# Antibody Fv substitutions against a bacterial four-helix bundle copper-binding protein

Target, a bacterial four-helix bundle copper-binding protein: MYMPIGNSFRFTAIKKYQSYKINLMNHEELISTLNECANYCNHCADACLEEDHIQMMVTCIRYDRMCAEVCSSLAKLLSINVPSQKLMALVEYCKNLCASCAEECSSHEAQHCQNCAAACKRCVDACSKFLYNH

Starting Fv, numbered sequentially along each chain: VH: QVHLQQSGAELMKPGASVKISCKATGYDLSKFFLEWVKQRPGHGLEWLGEIFQNMRAVHYNEKFKGKATFTTDTSSNTAYMQLSSLTSEDSAVYYCSRFDVAQGKHYWGQGTSVTVSS VL: DIVMTQATPSIPVTPGESVSISCRSNKSLDDFFGHTPLYWFLQRPGQSPRLLIFRASNRLSGVPDRFSGSGSGTAFTLRISRVEAADVGIYFCLQRLVLPRTFGAGTKLELK

All structures, and all gains, losses and ties in binding, were computed rather than measured.

## 1. Heavy F33L and heavy F52I

Heavy F33L with F52I likely made the Fv a far looser binder than the starting design. Heavy F33 had rested against target A117, A118 and K121, and heavy F52 against Q114 and A118. Smaller aliphatic side chains may have covered this helical surface poorly, but the candidate could not be placed reliably.

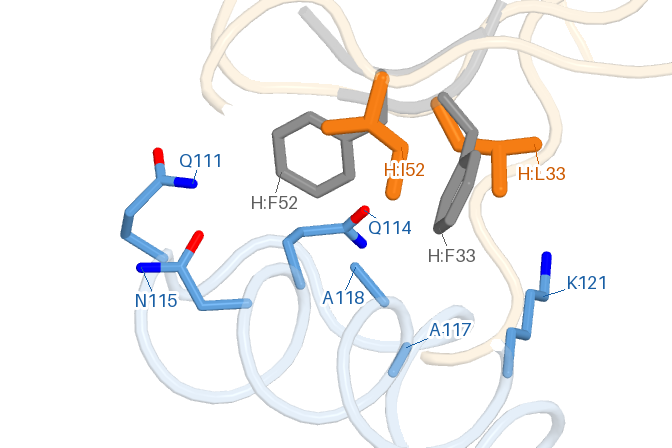
Heavy F33L and F52I overlaid on the earlier pose near target Q114, A117, A118 and K121, with old side chains gray, new ones orange and target residues blue. Here and below, any dashes link polar atoms that lie close in one sampled model; the description keeps to bonds found in a majority of the models.

## 2. Heavy F33L and heavy A102G

Heavy F33L with A102G was predicted to be strongly affinity-reducing. Heavy A102, in CDR-H3, had touched target H108 and formed a backbone-to-backbone hydrogen bond with S107. No dependable model of the complex emerged, although the shared F33L cast suspicion on the loss of that ring.

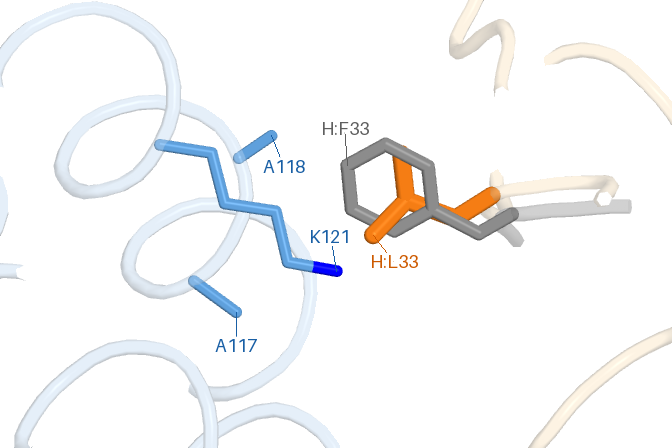
Heavy F33L with target A117, A118 and K121.

## 3. Heavy F52L and heavy A102L

Following heavy F52L and A102L, predicted binding was reduced. Heavy L52 only grazed target Q114 and A118, which the phenylalanine had covered. Heavy L102 lay against target S107 and H108 but lacked the backbone hydrogen bond. Either loss could have contributed.

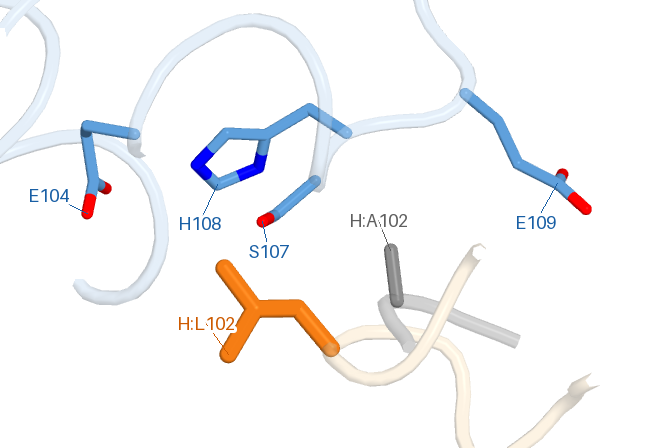
Heavy A102L with target E104, S107, H108 and E109.

## 4. Heavy F33R and light Y39F

As a result of heavy F33R and light Y39F, much predicted affinity was lost. The first put a positive charge where a ring had met target K121, and the second removed the hydroxyl that bonded to target E103. Both were plausible costs, but the binding geometry remained uncertain.

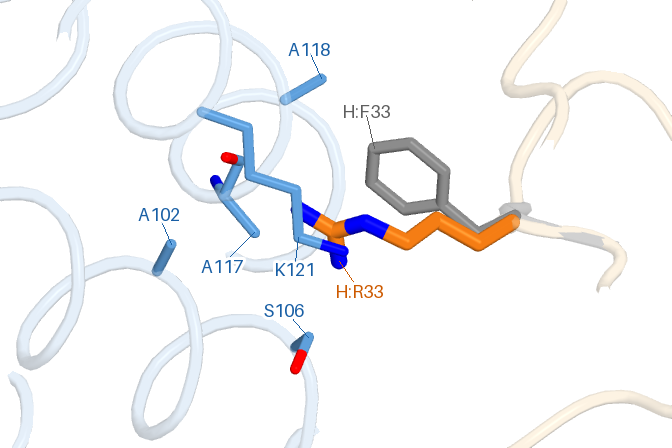
Heavy F33R overlaid on the earlier pose, with target A102, S106, A117, A118 and K121.

## 5. Light R55I and light R96L

Light R55I with R96L likely made the Fv a much looser binder than the running best. Light R55 had formed a salt bridge with target E104 and a hydrogen bond with S107, while light R96 had paired with E103. No reliable pose was found, perhaps because two charges facing this acidic patch disappeared together.

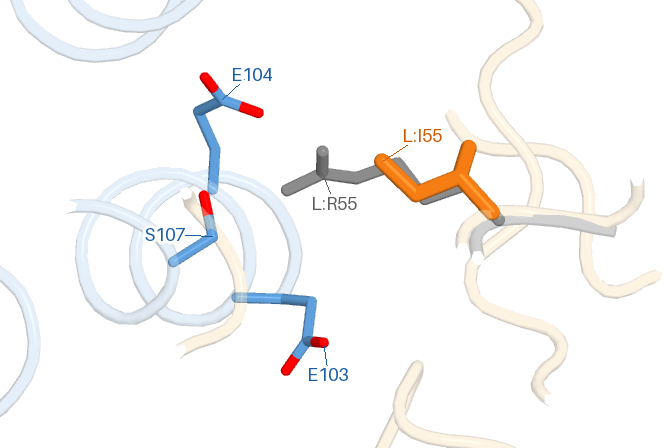
Light R55I overlaid on the earlier pose, with target E103, E104 and S107.

## 6. Light F33K and light R55Y

Light F33K with R55Y was classed as affinity-reducing in the prediction. Light F33, in CDR-L1, had nestled against target Y63, M66 and L97. The lysine kept Y63 but left the other two and formed a salt bridge with E104, while light Y55 lost the arginine's bonds and merely brushed E103. The new ion pair apparently did not compensate.

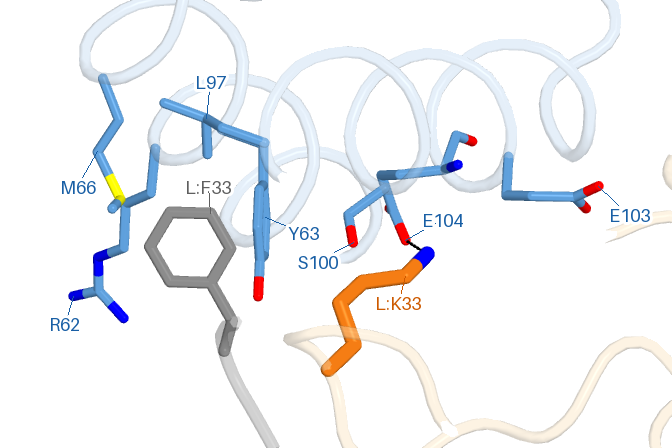
Light F33K with target Y63, M66, L97 and E104.

## 7. Heavy M55S and light F33A

After heavy M55S and light F33A, modelled binding was weaker. Heavy M55, in CDR-H2, had contacted target Y40, N115 and A118, with a backbone hydrogen bond to R122. Serine scarcely reached A118 and R122, and light A33 retained only target Y63. Both truncations probably left less nonpolar surface buried.

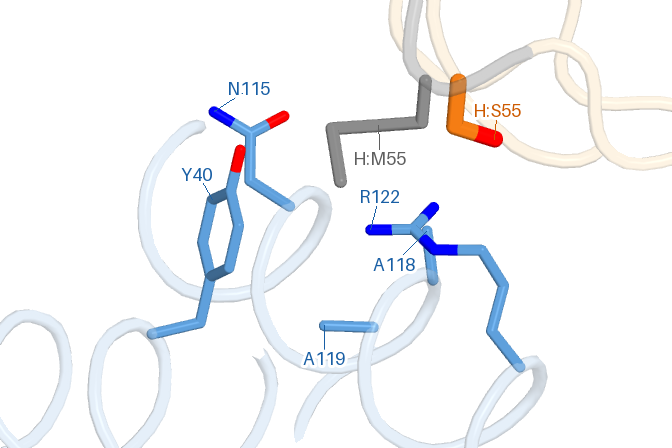
Heavy M55S with target Y40, N115, A118 and R122.

## 8. Heavy F33Y and heavy R98Y

Heavy F33Y and R98Y brought a loss of predicted affinity. The pose shifted: heavy Y33 hydrogen-bonded to target E103 and met S106 and K121, leaving A117 and A118. Heavy Y98 lost the arginine's marginal contact with target E109, and heavy K31 detached from target Q111. The new hydrogen bond thus came with losses elsewhere.

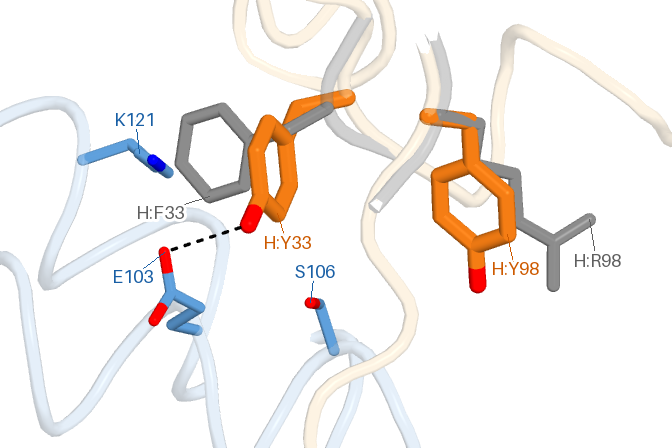
Heavy F33Y and R98Y with target E103, S106 and K121, the old binder superimposed on the new pose.

## 9. Heavy K31D and light R96Y

Heavy K31D with light R96Y likely made binding far looser than in the running best. Heavy K31 had leaned on target Q111 and bonded to it through the backbone, while light R96 had paired with target E103. The candidate had no trustworthy placement. Both severe losses involving light R96 suggested a role for its charge, though neither isolated it.

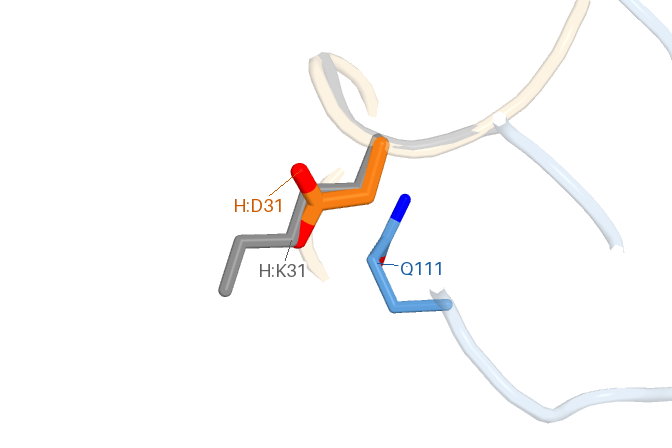
Heavy K31D with target Q111.

## 10. Heavy Q103Y and light F33L

Heavy Q103Y with light F33L was predicted to be roughly affinity-neutral. Heavy Y103 gave up a hydrogen bond to target E109 but spread across M56, H108 and E109. Light L33 exchanged target M66 and L97 for R62 and gained a backbone hydrogen bond to Y63. Gains and losses seemed to balance, and the starting design remained the running best.

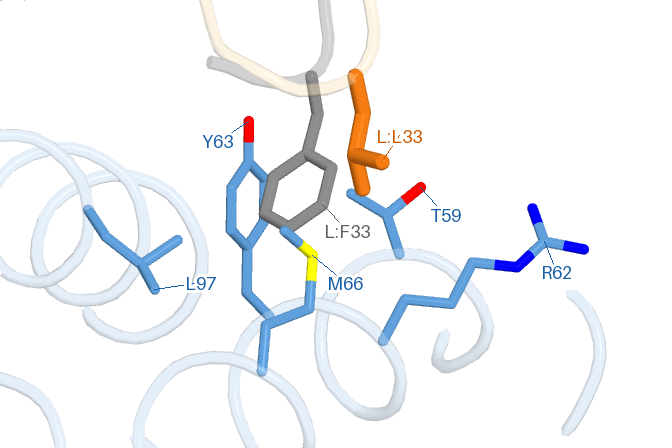
Light F33L with target R62, Y63, M66 and L97.

## 11. Heavy A102G and light H35R

Following heavy A102G and light H35R, predicted binding was enhanced. Light H35 had only skimmed target T59 and Y63, whereas the longer, charged arginine hydrogen-bonded to both and formed a salt bridge with E104. Heavy G102 kept the backbone bond to target S107 but lost H108, and light D31 lost its bond to target Y63.

The arginine offered the clearer explanation, although it was not tested alone. The result also pointed to heavy F33L as the likelier problem in candidate 2. Both substitutions entered the running best.

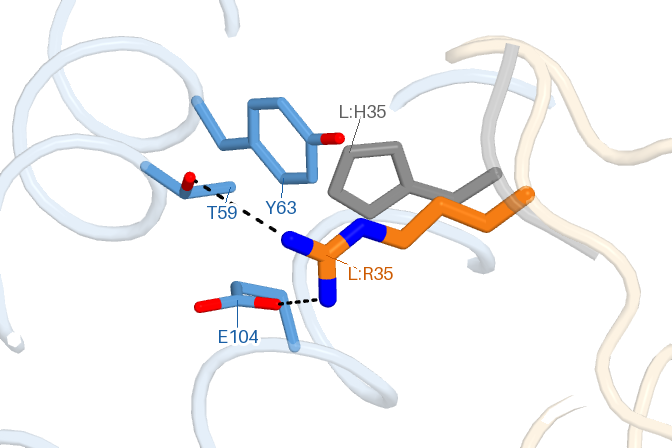
Light H35R with target T59, Y63 and E104.

## 12. Light F33V and light R35H

As a result of light F33V and R35H, predicted affinity was lost. Light V33 touched target Y63 and bonded to it through the backbone, but no longer reached M66, L97 or S100. Restoring histidine removed the arginine's hydrogen bonds and salt bridge. Lost nonpolar and polar contacts may both have mattered.

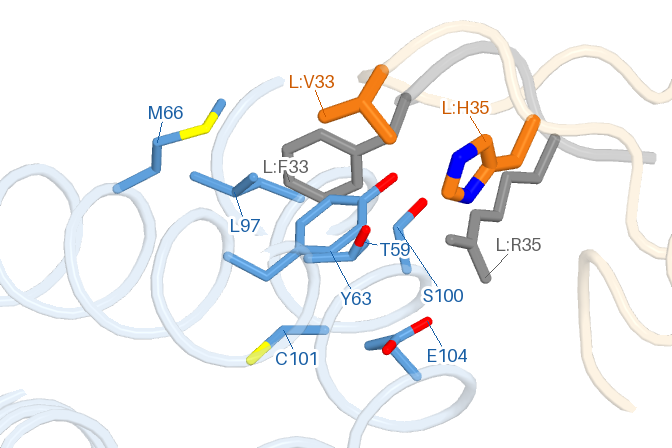
Light F33V and R35H with target T59, Y63, M66, L97, S100 and E104.

## 13. Light F33M and light R55P

Light F33M with R55P likely left binding neither tighter nor looser than in the running best, which was retained. Light M33 kept target Y63 and M66, though not L97 or S100. Light P55 made no stable contact, so the light R55 salt bridge to target E104 appeared dispensable here, possibly because light R35 now served that glutamate.

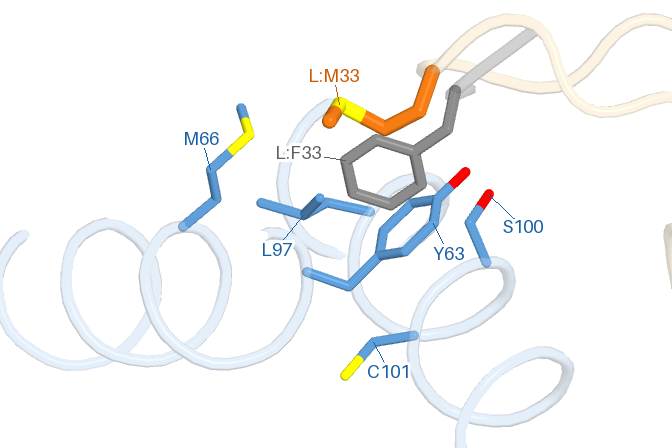
Light F33M with target Y63, M66, L97 and S100.

## 14. Heavy D100S and light R35K

Heavy D100S with light R35K was computed to be about affinity-neutral and was not carried forward. Heavy S100 replaced a like-charge encounter with target E109 by a hydrogen bond. Light K35 lost the salt bridge to target E104 and hardly reached T59 or Y63, while heavy G102 lost its bond to target S107. Relieved repulsion may have offset these losses.

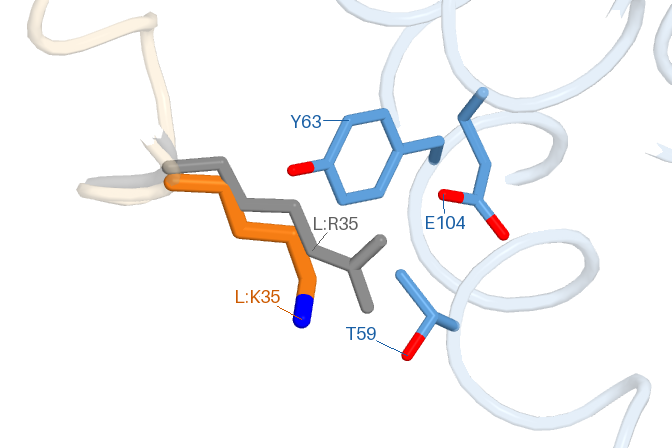
Light R35K with target T59, Y63 and E104.

## 15. Heavy F33H and light Y39N

With heavy F33H and light Y39N, predicted binding fell sharply. Heavy H33 kept target A118 and K121, added A117 and hydrogen-bonded to K121. The shorter light N39 lost the bond to target E103. That loss, or a more polar ring against the alanines, may have been costly, but the contacts did not explain so large a drop.

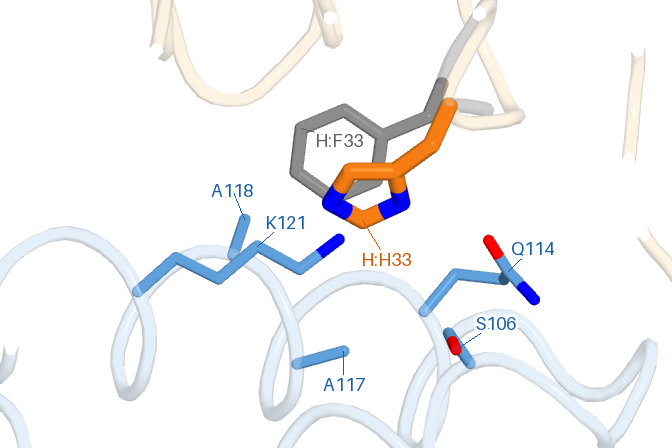
Heavy F33H with target A117, A118 and K121.

## 16. Heavy A57L and heavy F99E

As a result of heavy A57L and F99E, predicted affinity was gained. Heavy A57 had made no consistent contact, but leucine reached target A118 and K121, and heavy H59 gained packing against target D125. Heavy F99 had only brushed target E103 and S106, and the glutamate made no lasting contact. Extended nonpolar coverage was the more evident explanation, though the effects were not separated. Both substitutions were kept.

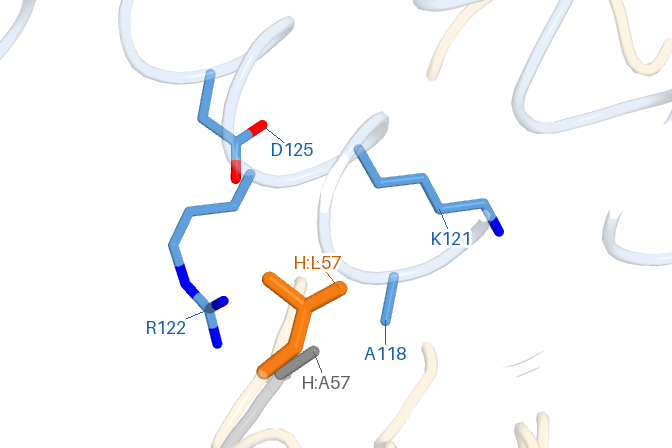
Heavy A57L with target A118, K121, R122 and D125.

## Final design and target preferences

Candidate 16 was the best overall, carrying heavy A57L, F99E and A102G and light H35R. It had a confidently modelled interface and was predicted to bind far better than the starting design.

Final Fv: VH: QVHLQQSGAELMKPGASVKISCKATGYDLSKFFLEWVKQRPGHGLEWLGEIFQNMRLVHYNEKFKGKATFTTDTSSNTAYMQLSSLTSEDSAVYYCSREDVGQGKHYWGQGTSVTVSS VL: DIVMTQATPSIPVTPGESVSISCRSNKSLDDFFGRTPLYWFLQRPGQSPRLLIFRASNRLSGVPDRFSGSGSGTAFTLRISRVEAADVGIYFCLQRLVLPRTFGAGTKLELK

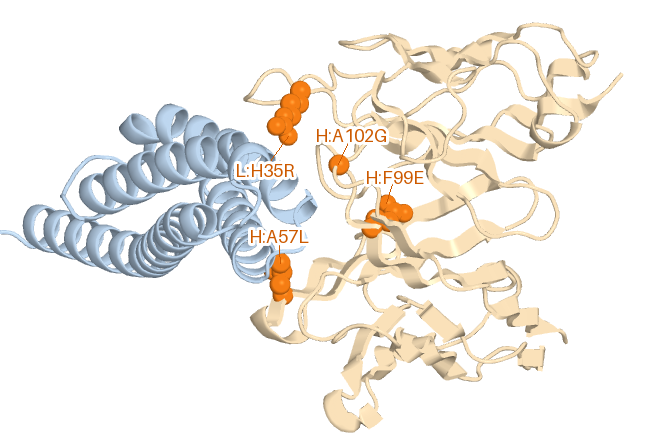
The final complex, with the target pale blue, the binder pale orange and side chains that differ from the start as orange spheres.

Since every candidate combined two substitutions, preferences at single positions remained inferences. The predictions favored nonpolar coverage of two patches. Around target A117, A118 and K121, this meant phenylalanines at heavy 33 and 52, methionine at heavy 55 and leucine at heavy 57, flanked by heavy E50 pairing with K121 and heavy H59 bonding to D125. Target Y63, M66, Y93 and L97 suited the rings of light F32 and F33. At light 33, leucine and methionine appeared in neutral candidates, whereas alanine, valine and lysine appeared in poorer ones.

At the target's acidic residues, the predictions favored positive charges and hydrogen-bond donors: light R35 for E104, light Y39 for E103, and heavy R98 and K105 for E109. Light R96 also seemed worth keeping, although it lacked a steady contact in the final model, while light R55 appeared replaceable with R35 present. The changes to avoid were replacing heavy F33, even with another aromatic residue, shrinking the side chains over either nonpolar patch, and removing the hydroxyl of light Y39.